Researcher: The target is a bacterial YdhG-like domain-containing protein: MFAPKVRKHAPHQFVLDAIEHLSPATRPMFGCLAVYLQEKIVFILRDRPRAPQDNGLWIATTIEHHASLRRDFPNLRSIGVLGKDVTGWQILPADAPDFEEAALRACAMVEARDPRIGKIPKARRKPKSRR

The starting binder is a nanobody, with both chains numbered sequentially: QVQLQESGGGLVQPGGSLRLSCAASGDISSILLKGWYRQSPGKQRELVATILPGGVPYHVYSVKGRFTISRENAKNAWYLQMNSLKPEDTGVYYCHALLWGARDSWGQGTQVTVSS

The predicted pose of the binder on its target:
């Protein structure tokens, strides 16, 4: 049963509003919110007091796409809060002057099924089904 | 292709109001976000307001409460009502469409000057 806190919103709620029509699923992750479209994680929304430089919209991607995504997003960078070995994740920082524009552009890319955004997490992969 | 045409700019005193209009033509179904940007002298073009998918308006902090973005889907048009204008709002205002594939379409711009 969900007992909503009146007027409480998700971290960076405007991102969820921008993709609402795609029926995203969300999972709380210790102060962050993981955002899925079907089986793919596409974003993590982070707004934490600890390590605020990593607050913003984290894009689920792979290292091979970092260069091309950085051409689309001038302030895109790797995250530090998970250590140096974290692969794939790139952040649109909340403290960047272009944060809202960049986040909305990422939402449009997700809607257009840009192959550089979204991953099927290992633990969430479906076995190939027999019909 | 999407083509955009703005209108409604001009000269206004501080505290005054203007209403900008944007008319869109072409491949309307490709438009994901409808918005307004501005470029102040010597600065980069910046987002002012946009209509999110589903029709939810979003305004940047500096204009929230003073500017209101709206749309008229039957006319393929969107608007920016600008109230309580300040000299800092002076600039060229562009209507903007963010299209499928994160491509942009821009109008030619309309000058807004807030000056006594």
């Amino acid at each position: 049963m969900f007992a909503p806190k009146v007027r409480k919103h998700a971290p960076h709620q405007f991102v969820l509003d921008a993709i609402e029509h795609l029926s995203p699923a969300t999972r709380p992750m210790f102060g962050c919110l993981a955002v899925y479209l079907q089986e793919k994680i596409v974003f993590i929304l982070r707004d934490r007091p600890r390590a605020p430089q990593d607050n913003g919209l984290w894009i689920a991607t792979t290292i091979e796409h970092h260069a091309s995504l950085r051409r689309d997003f001038p302030n895109l960078r790797s995250i530090g809060v998970l250590g140096k070995d974290v692969t794939g994740w790139q952040i649109l920082p909340a403290d960047a002057p272009d944060f809202e524009e960049a986040a909305l552009r990422a939402c449009a890319m997700v809607e257009a099924r840009d192959p550089r955004i979204g991953k099927i997490p290992k633990a969430r992969r479906k076995p190939k089904s027999r019909r | 292709q999407v083509q955009l045409q703005e209108s409604g700019g001009g000269l206004v005193q501080p505290g005054g109001s203007l209403r900008l209009s944007c008319a869109a033509s072409g491949d309307i179904s490709s438009i994901l976000l409808k918005g307004w940007y501005r470029q102040s002298p010597g600065k980069q073009r910046e987002l002012v307001a946009t209509i999110l998918p589903g029709g939810v308006p979003y305004h940047v902090y500096s204009v929230k409460g003073r500017f209101t973005i709206s749309r008229e889907n039957a006319k393929n048009a969107w608007y920016l009502q600008m109230n309580s204008l300040k000299p800092e709002d002076t600039g060229v205002y562009y209507c903007h469409a963010l299209l499928w594939g994160a491509r942009d379409s821009w109008g030619q711009g309309t000058q807004v000057t807030v000056s006594s």

Modeller: All structures and binding effects here are computed, not measured, and reflect a prediction model's view of the interface.

Researcher: In the binder's CDR3, A102 touches target M109 and hydrogen-bonds to target R105 through its backbone. Does the A102→L candidate bind more tightly than the start, our reference?

Modeller: No, about as tightly in the prediction, so the reference stays. Leucine keeps M109 and reaches target D72, but the hydrogen bond and some CDR1 and CDR2 packing disappear. Gains and losses probably cancel.

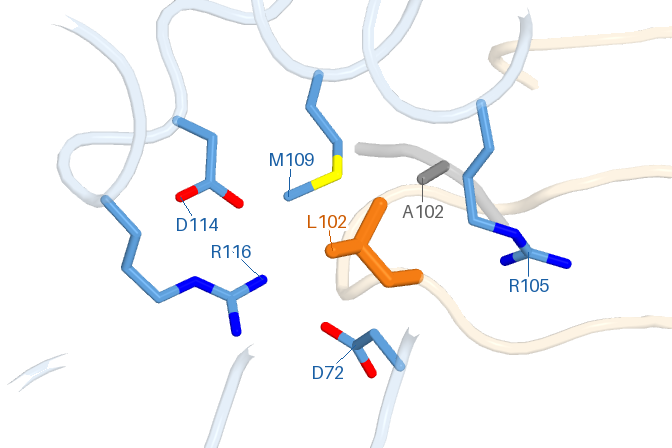
A102→L, with the old side chain gray, the new one orange, and target residues including D72, R105 and M109 blue. Each close-up shows one of several predicted models, with close polar atoms joined by dashes; a bond that most other predictions lack is treated as absent in the text.

Researcher: Next door, binder G101 only grazes target A112. Does G101→T help or hurt?

Modeller: It hurts predicted binding badly, and the candidate cannot be placed reliably on the target. The loop may need a backbone shape that only glycine adopts easily.

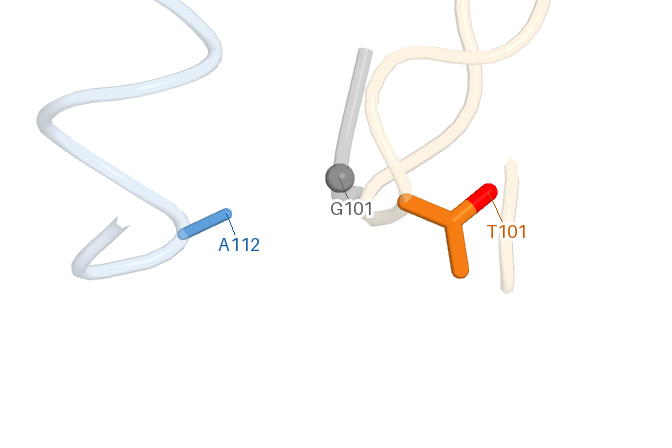
G101→T beside target A112.

Researcher: L33, in CDR1, rests against target L104. How is binding affected by L33→A?

Modeller: Negatively, by the prediction. Alanine makes no lasting contact, probably because it is too short to reach that hydrophobic surface.

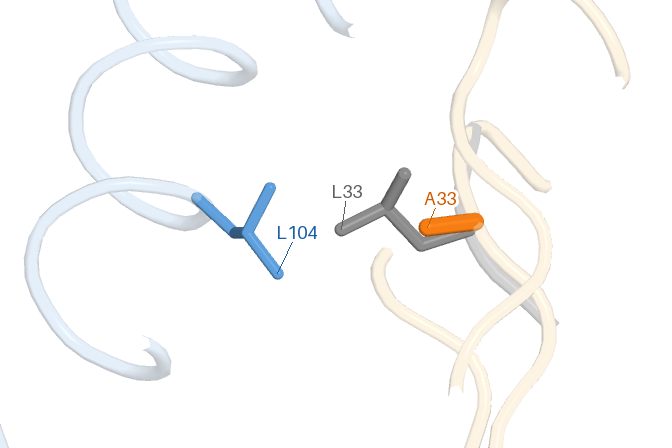
L33→A with target L104.

Researcher: L52, in CDR2, lies against target A18 and L104. Summarise what L52→I does to binding.

Modeller: Reduced binding is predicted, with an uncertain pose. Isoleucine is just as hydrophobic but branches closer to the backbone, so shape may matter here.

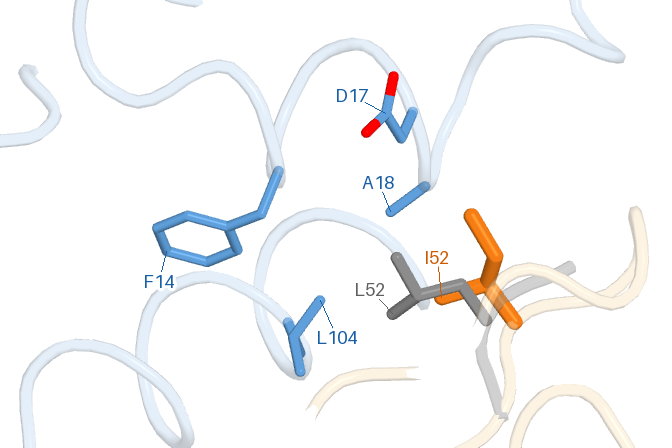
L52→I laid onto the reference pose, with target F14, D17, A18 and L104.

Researcher: Does replacing that same leucine through L52→E give tighter binding than the reference?

Modeller: No, predicted binding is far weaker, again without a trustworthy pose. Burying a carboxylate against the target's nonpolar A18 and L104 would likely be costly.

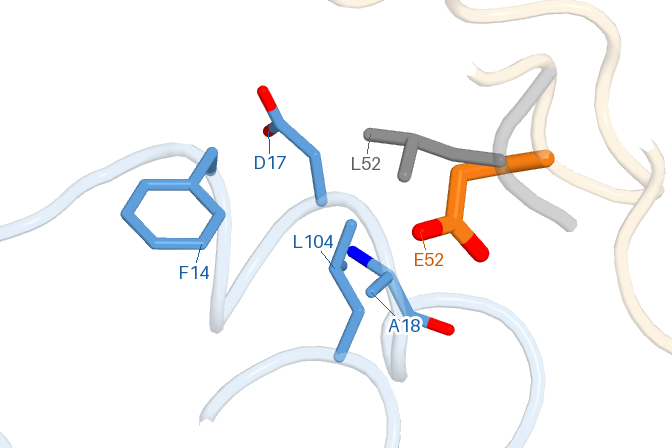
L52→E laid onto the reference pose, with target F14, D17, A18 and L104.

Researcher: Binder D104, in CDR3, forms a salt bridge with target R105. Does D104→E help or hurt?

Modeller: It is predicted to hurt, and the binder's placement becomes uncertain. The charge is unchanged, so the longer side chain may position it poorly.

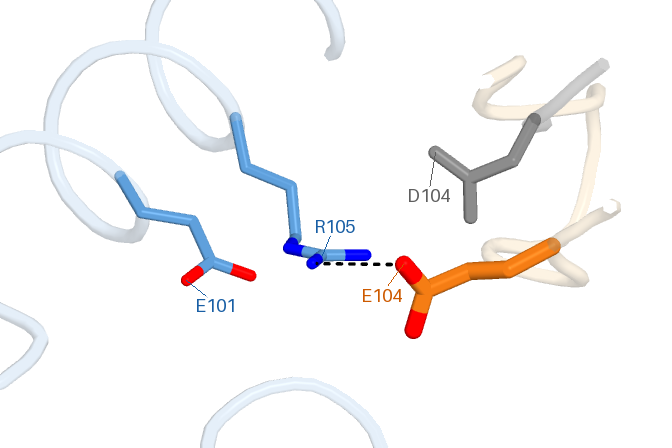
D104→E with target E101 and R105.

Researcher: Back at binder L33, which touches target L104, how does L33→F affect binding?

Modeller: Positively, in the model, and this candidate becomes the reference. Phenylalanine spans target A18 and L104, while in CDR2, T50 now meets L104 and L52 meets target D17. The ring probably fills the hydrophobic patch on these helices better.

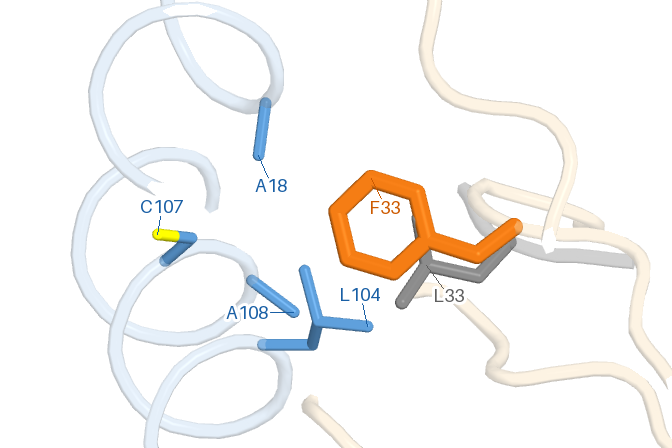
L33→F with target A18, L104, C107 and A108.

Researcher: Sum up the effect of G101→W, at the CDR3 glycine that brushes target A112.

Modeller: Greatly reduced predicted binding. Even tryptophan hardly reaches A112, although binder V56 picks up target D17. As with threonine, losing glycine may strain the loop.

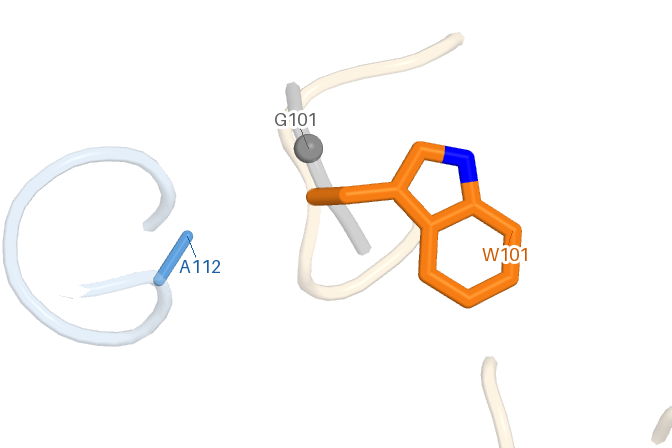
G101→W beside target A112.

Researcher: W100, in CDR3, leans on target E111. Does the W100→R candidate bind more tightly than the reference?

Modeller: Yes, much more tightly by prediction, so the mutation joins L33→F in the reference. Arginine keeps the packing and adds a salt bridge to E111, while binder A102 gains target A108. Complementing the acid's charge is the likely benefit.

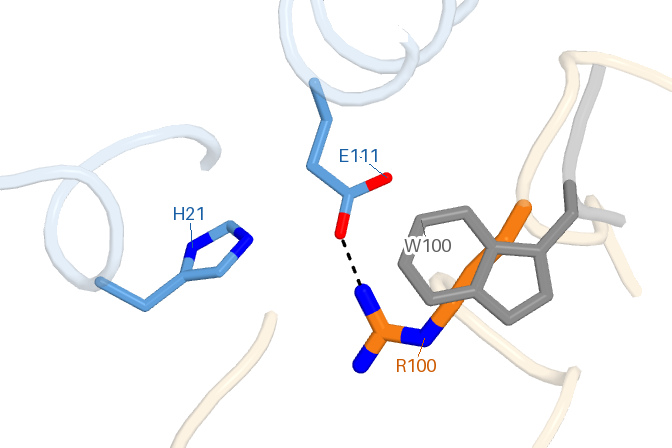
W100→R with target H21 and E111.

Researcher: L32, in CDR1, sits against target A108. Does L32→K help or hurt?

Modeller: It hurts modelled binding severely. Lysine forms its own salt bridge with target E111, but binder R100 loses its hold there, and both position 32 and binder A102 leave A108. The two positive side chains seem to compete for one acid.

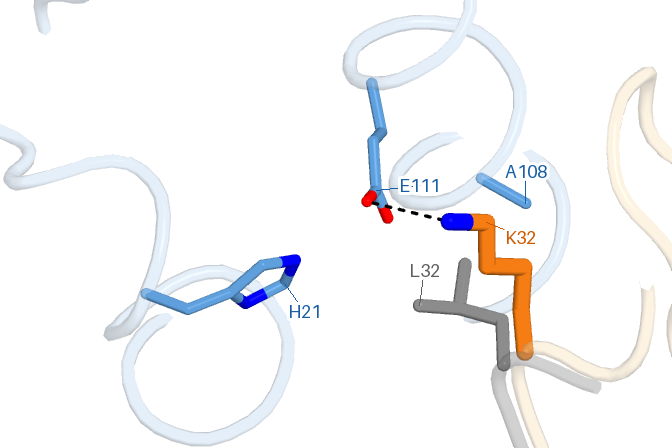
L32→K with target H21, A108 and E111.

Researcher: P53, in CDR2, contacts target A18 and H21. How is binding affected by P53→L?

Modeller: It isn't, really, according to the prediction, so proline stays. Leucine keeps H21 but loses A18, and binder L32 gains target E111, perhaps an even trade.

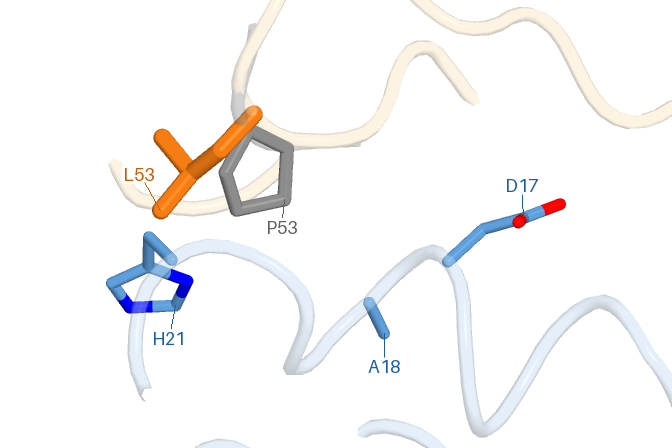
P53→L with target D17, A18 and H21.

Researcher: Binder R100 lies along target E111 and pairs with its charge. Summarise the consequence of R100→I.

Modeller: Reduced binding is expected. Isoleucine finds no stable contact. Binder L32 now touches E111, but that apparently cannot replace the salt bridge.

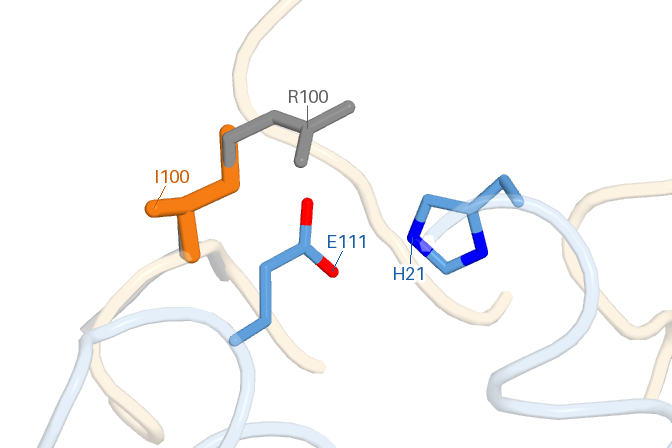
R100→I with target H21 and E111.

Researcher: In the current reference, binder F33 nestles against target A18, L104 and C107. Does the F33→W candidate bind more tightly?

Modeller: No, far less tightly in the model. Tryptophan keeps those partners and adds target A108, but binder L32, T50 and L98 lose target A108, L104 and R105, respectively. The larger ring probably overfills the site and displaces its neighbours.

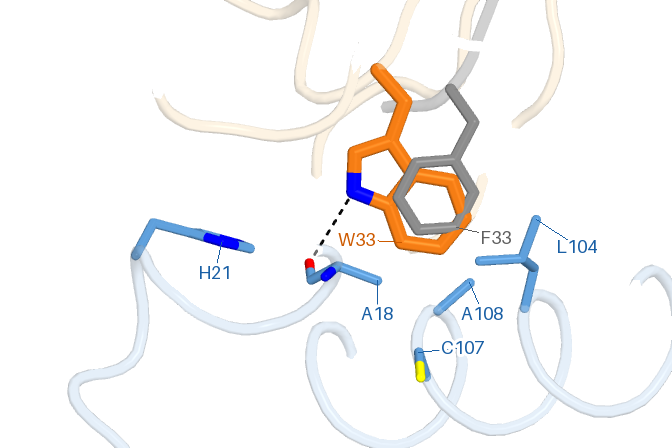
F33→W with target A18, H21, L104, C107 and A108.

Researcher: Does D104→G, at the binder aspartate paired with target R105, help or hurt?

Modeller: It hurts predicted binding. Glycine has no steady contact, and binder A102 also loses its backbone hydrogen bond to R105. Binder L98 gains target L104 and A102 gains target M109, seemingly too little to offset those polar losses.

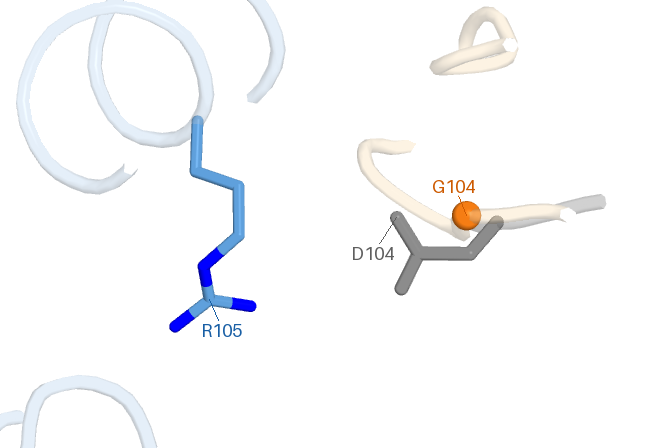
D104→G with target R105.

Researcher: L98, in CDR3, rests on target R105 and A108. How does L98→I affect binding?

Modeller: Negatively, as computed. Isoleucine exchanges both partners for target L104, and binder A102 gains target M109. The shifted packing may fit less well.

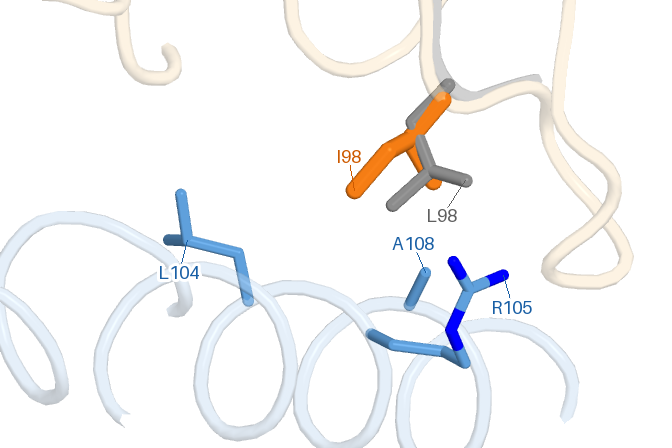
L98→I with target L104, R105 and A108.

Researcher: Summarise the effect of R100→N, at the binder arginine bridging to target E111.

Modeller: Weaker predicted binding. Asparagine only skims E111, binder L32 gains that residue, and binder A102 shifts from target A108 to M109. A short, neutral amide presumably cannot stand in for the charge pair.

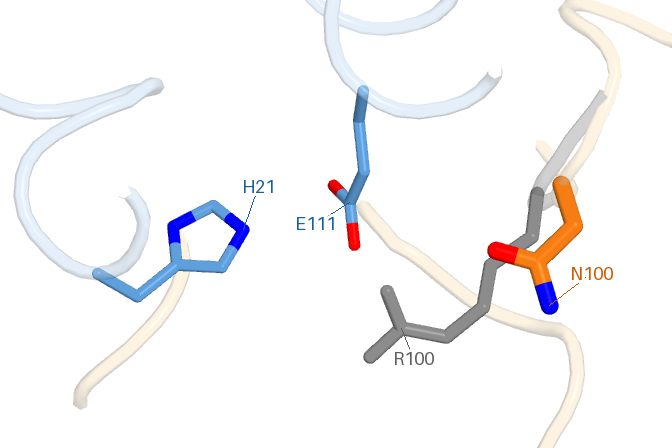
R100→N with target H21 and E111.

Researcher: At that same arginine, does R100→D give tighter binding than the reference?

Modeller: No, the model has it much weaker. Aspartate holds no target contact, though binder A102 gains target M109. Repulsion from target E111 could explain why it fares worse than the neutral replacements.

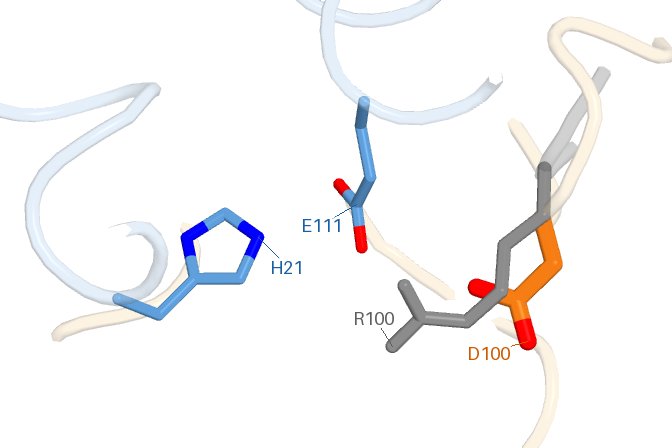
R100→D with target H21 and E111.

Researcher: Returning to binder L98, against target R105 and A108, does L98→T help or hurt?

Modeller: It helps predicted binding and enters the reference. Threonine scarcely meets A108, while binder L32 gains target E111 and binder A102 gains target M109. A smaller residue than leucine or isoleucine might let the loops settle, but those gains also appear in weaker candidates, so the contacts don't explain this result.

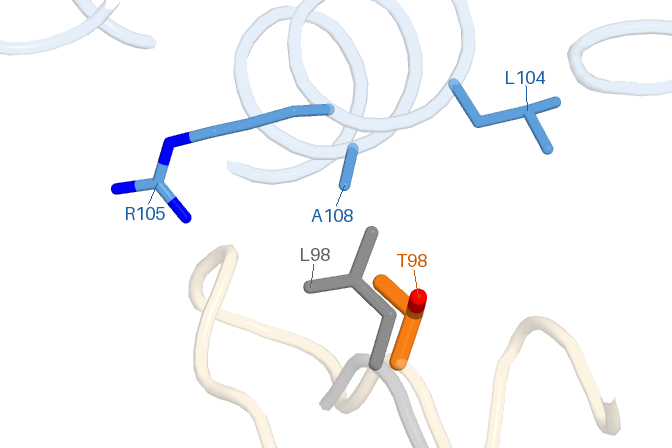
L98→T with target L104, R105 and A108.

Researcher: Which design is best overall?

Modeller: The one carrying L33→F, W100→R and L98→T. Its interface is confidently modelled, and it is predicted to bind far better than the start: QVQLQESGGGLVQPGGSLRLSCAASGDISSILFKGWYRQSPGKQRELVATILPGGVPYHVYSVKGRFTISRENAKNAWYLQMNSLKPEDTGVYYCHATLRGARDSWGQGTQVTVSS

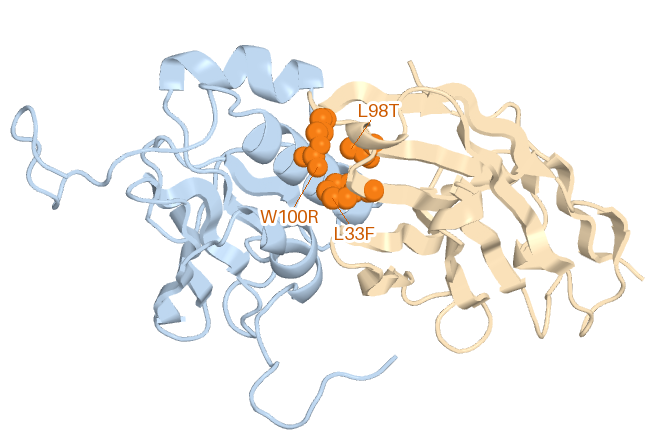
The final complex, with the target pale blue, the binder pale orange and the mutated side chains as orange spheres.

Researcher: What does this target want from a binder?

Modeller: The predictions favor closely fitted hydrophobic packing on the helical patch around target A18, L104, C107 and A108. Binder position 33 prefers phenylalanine, with alanine apparently too small and tryptophan too large. Leucine does best of the residues tried at 32 and 52.

Beside that patch, they favor matched charges: arginine at binder 100 for target E111, and aspartate at binder 104 for target R105. CDR3 also does best with glycine at 101 and a small threonine at 98, while leucine at binder 53 or 102 changes little.

They argue against a charge at binder 52, a rival positive charge at 32, a neutral or acidic residue at 100, and replacing the glycine at 101. Even conservative mutations, such as leucine to isoleucine at 52 or 98 and aspartate to glutamate at 104, weaken predicted binding.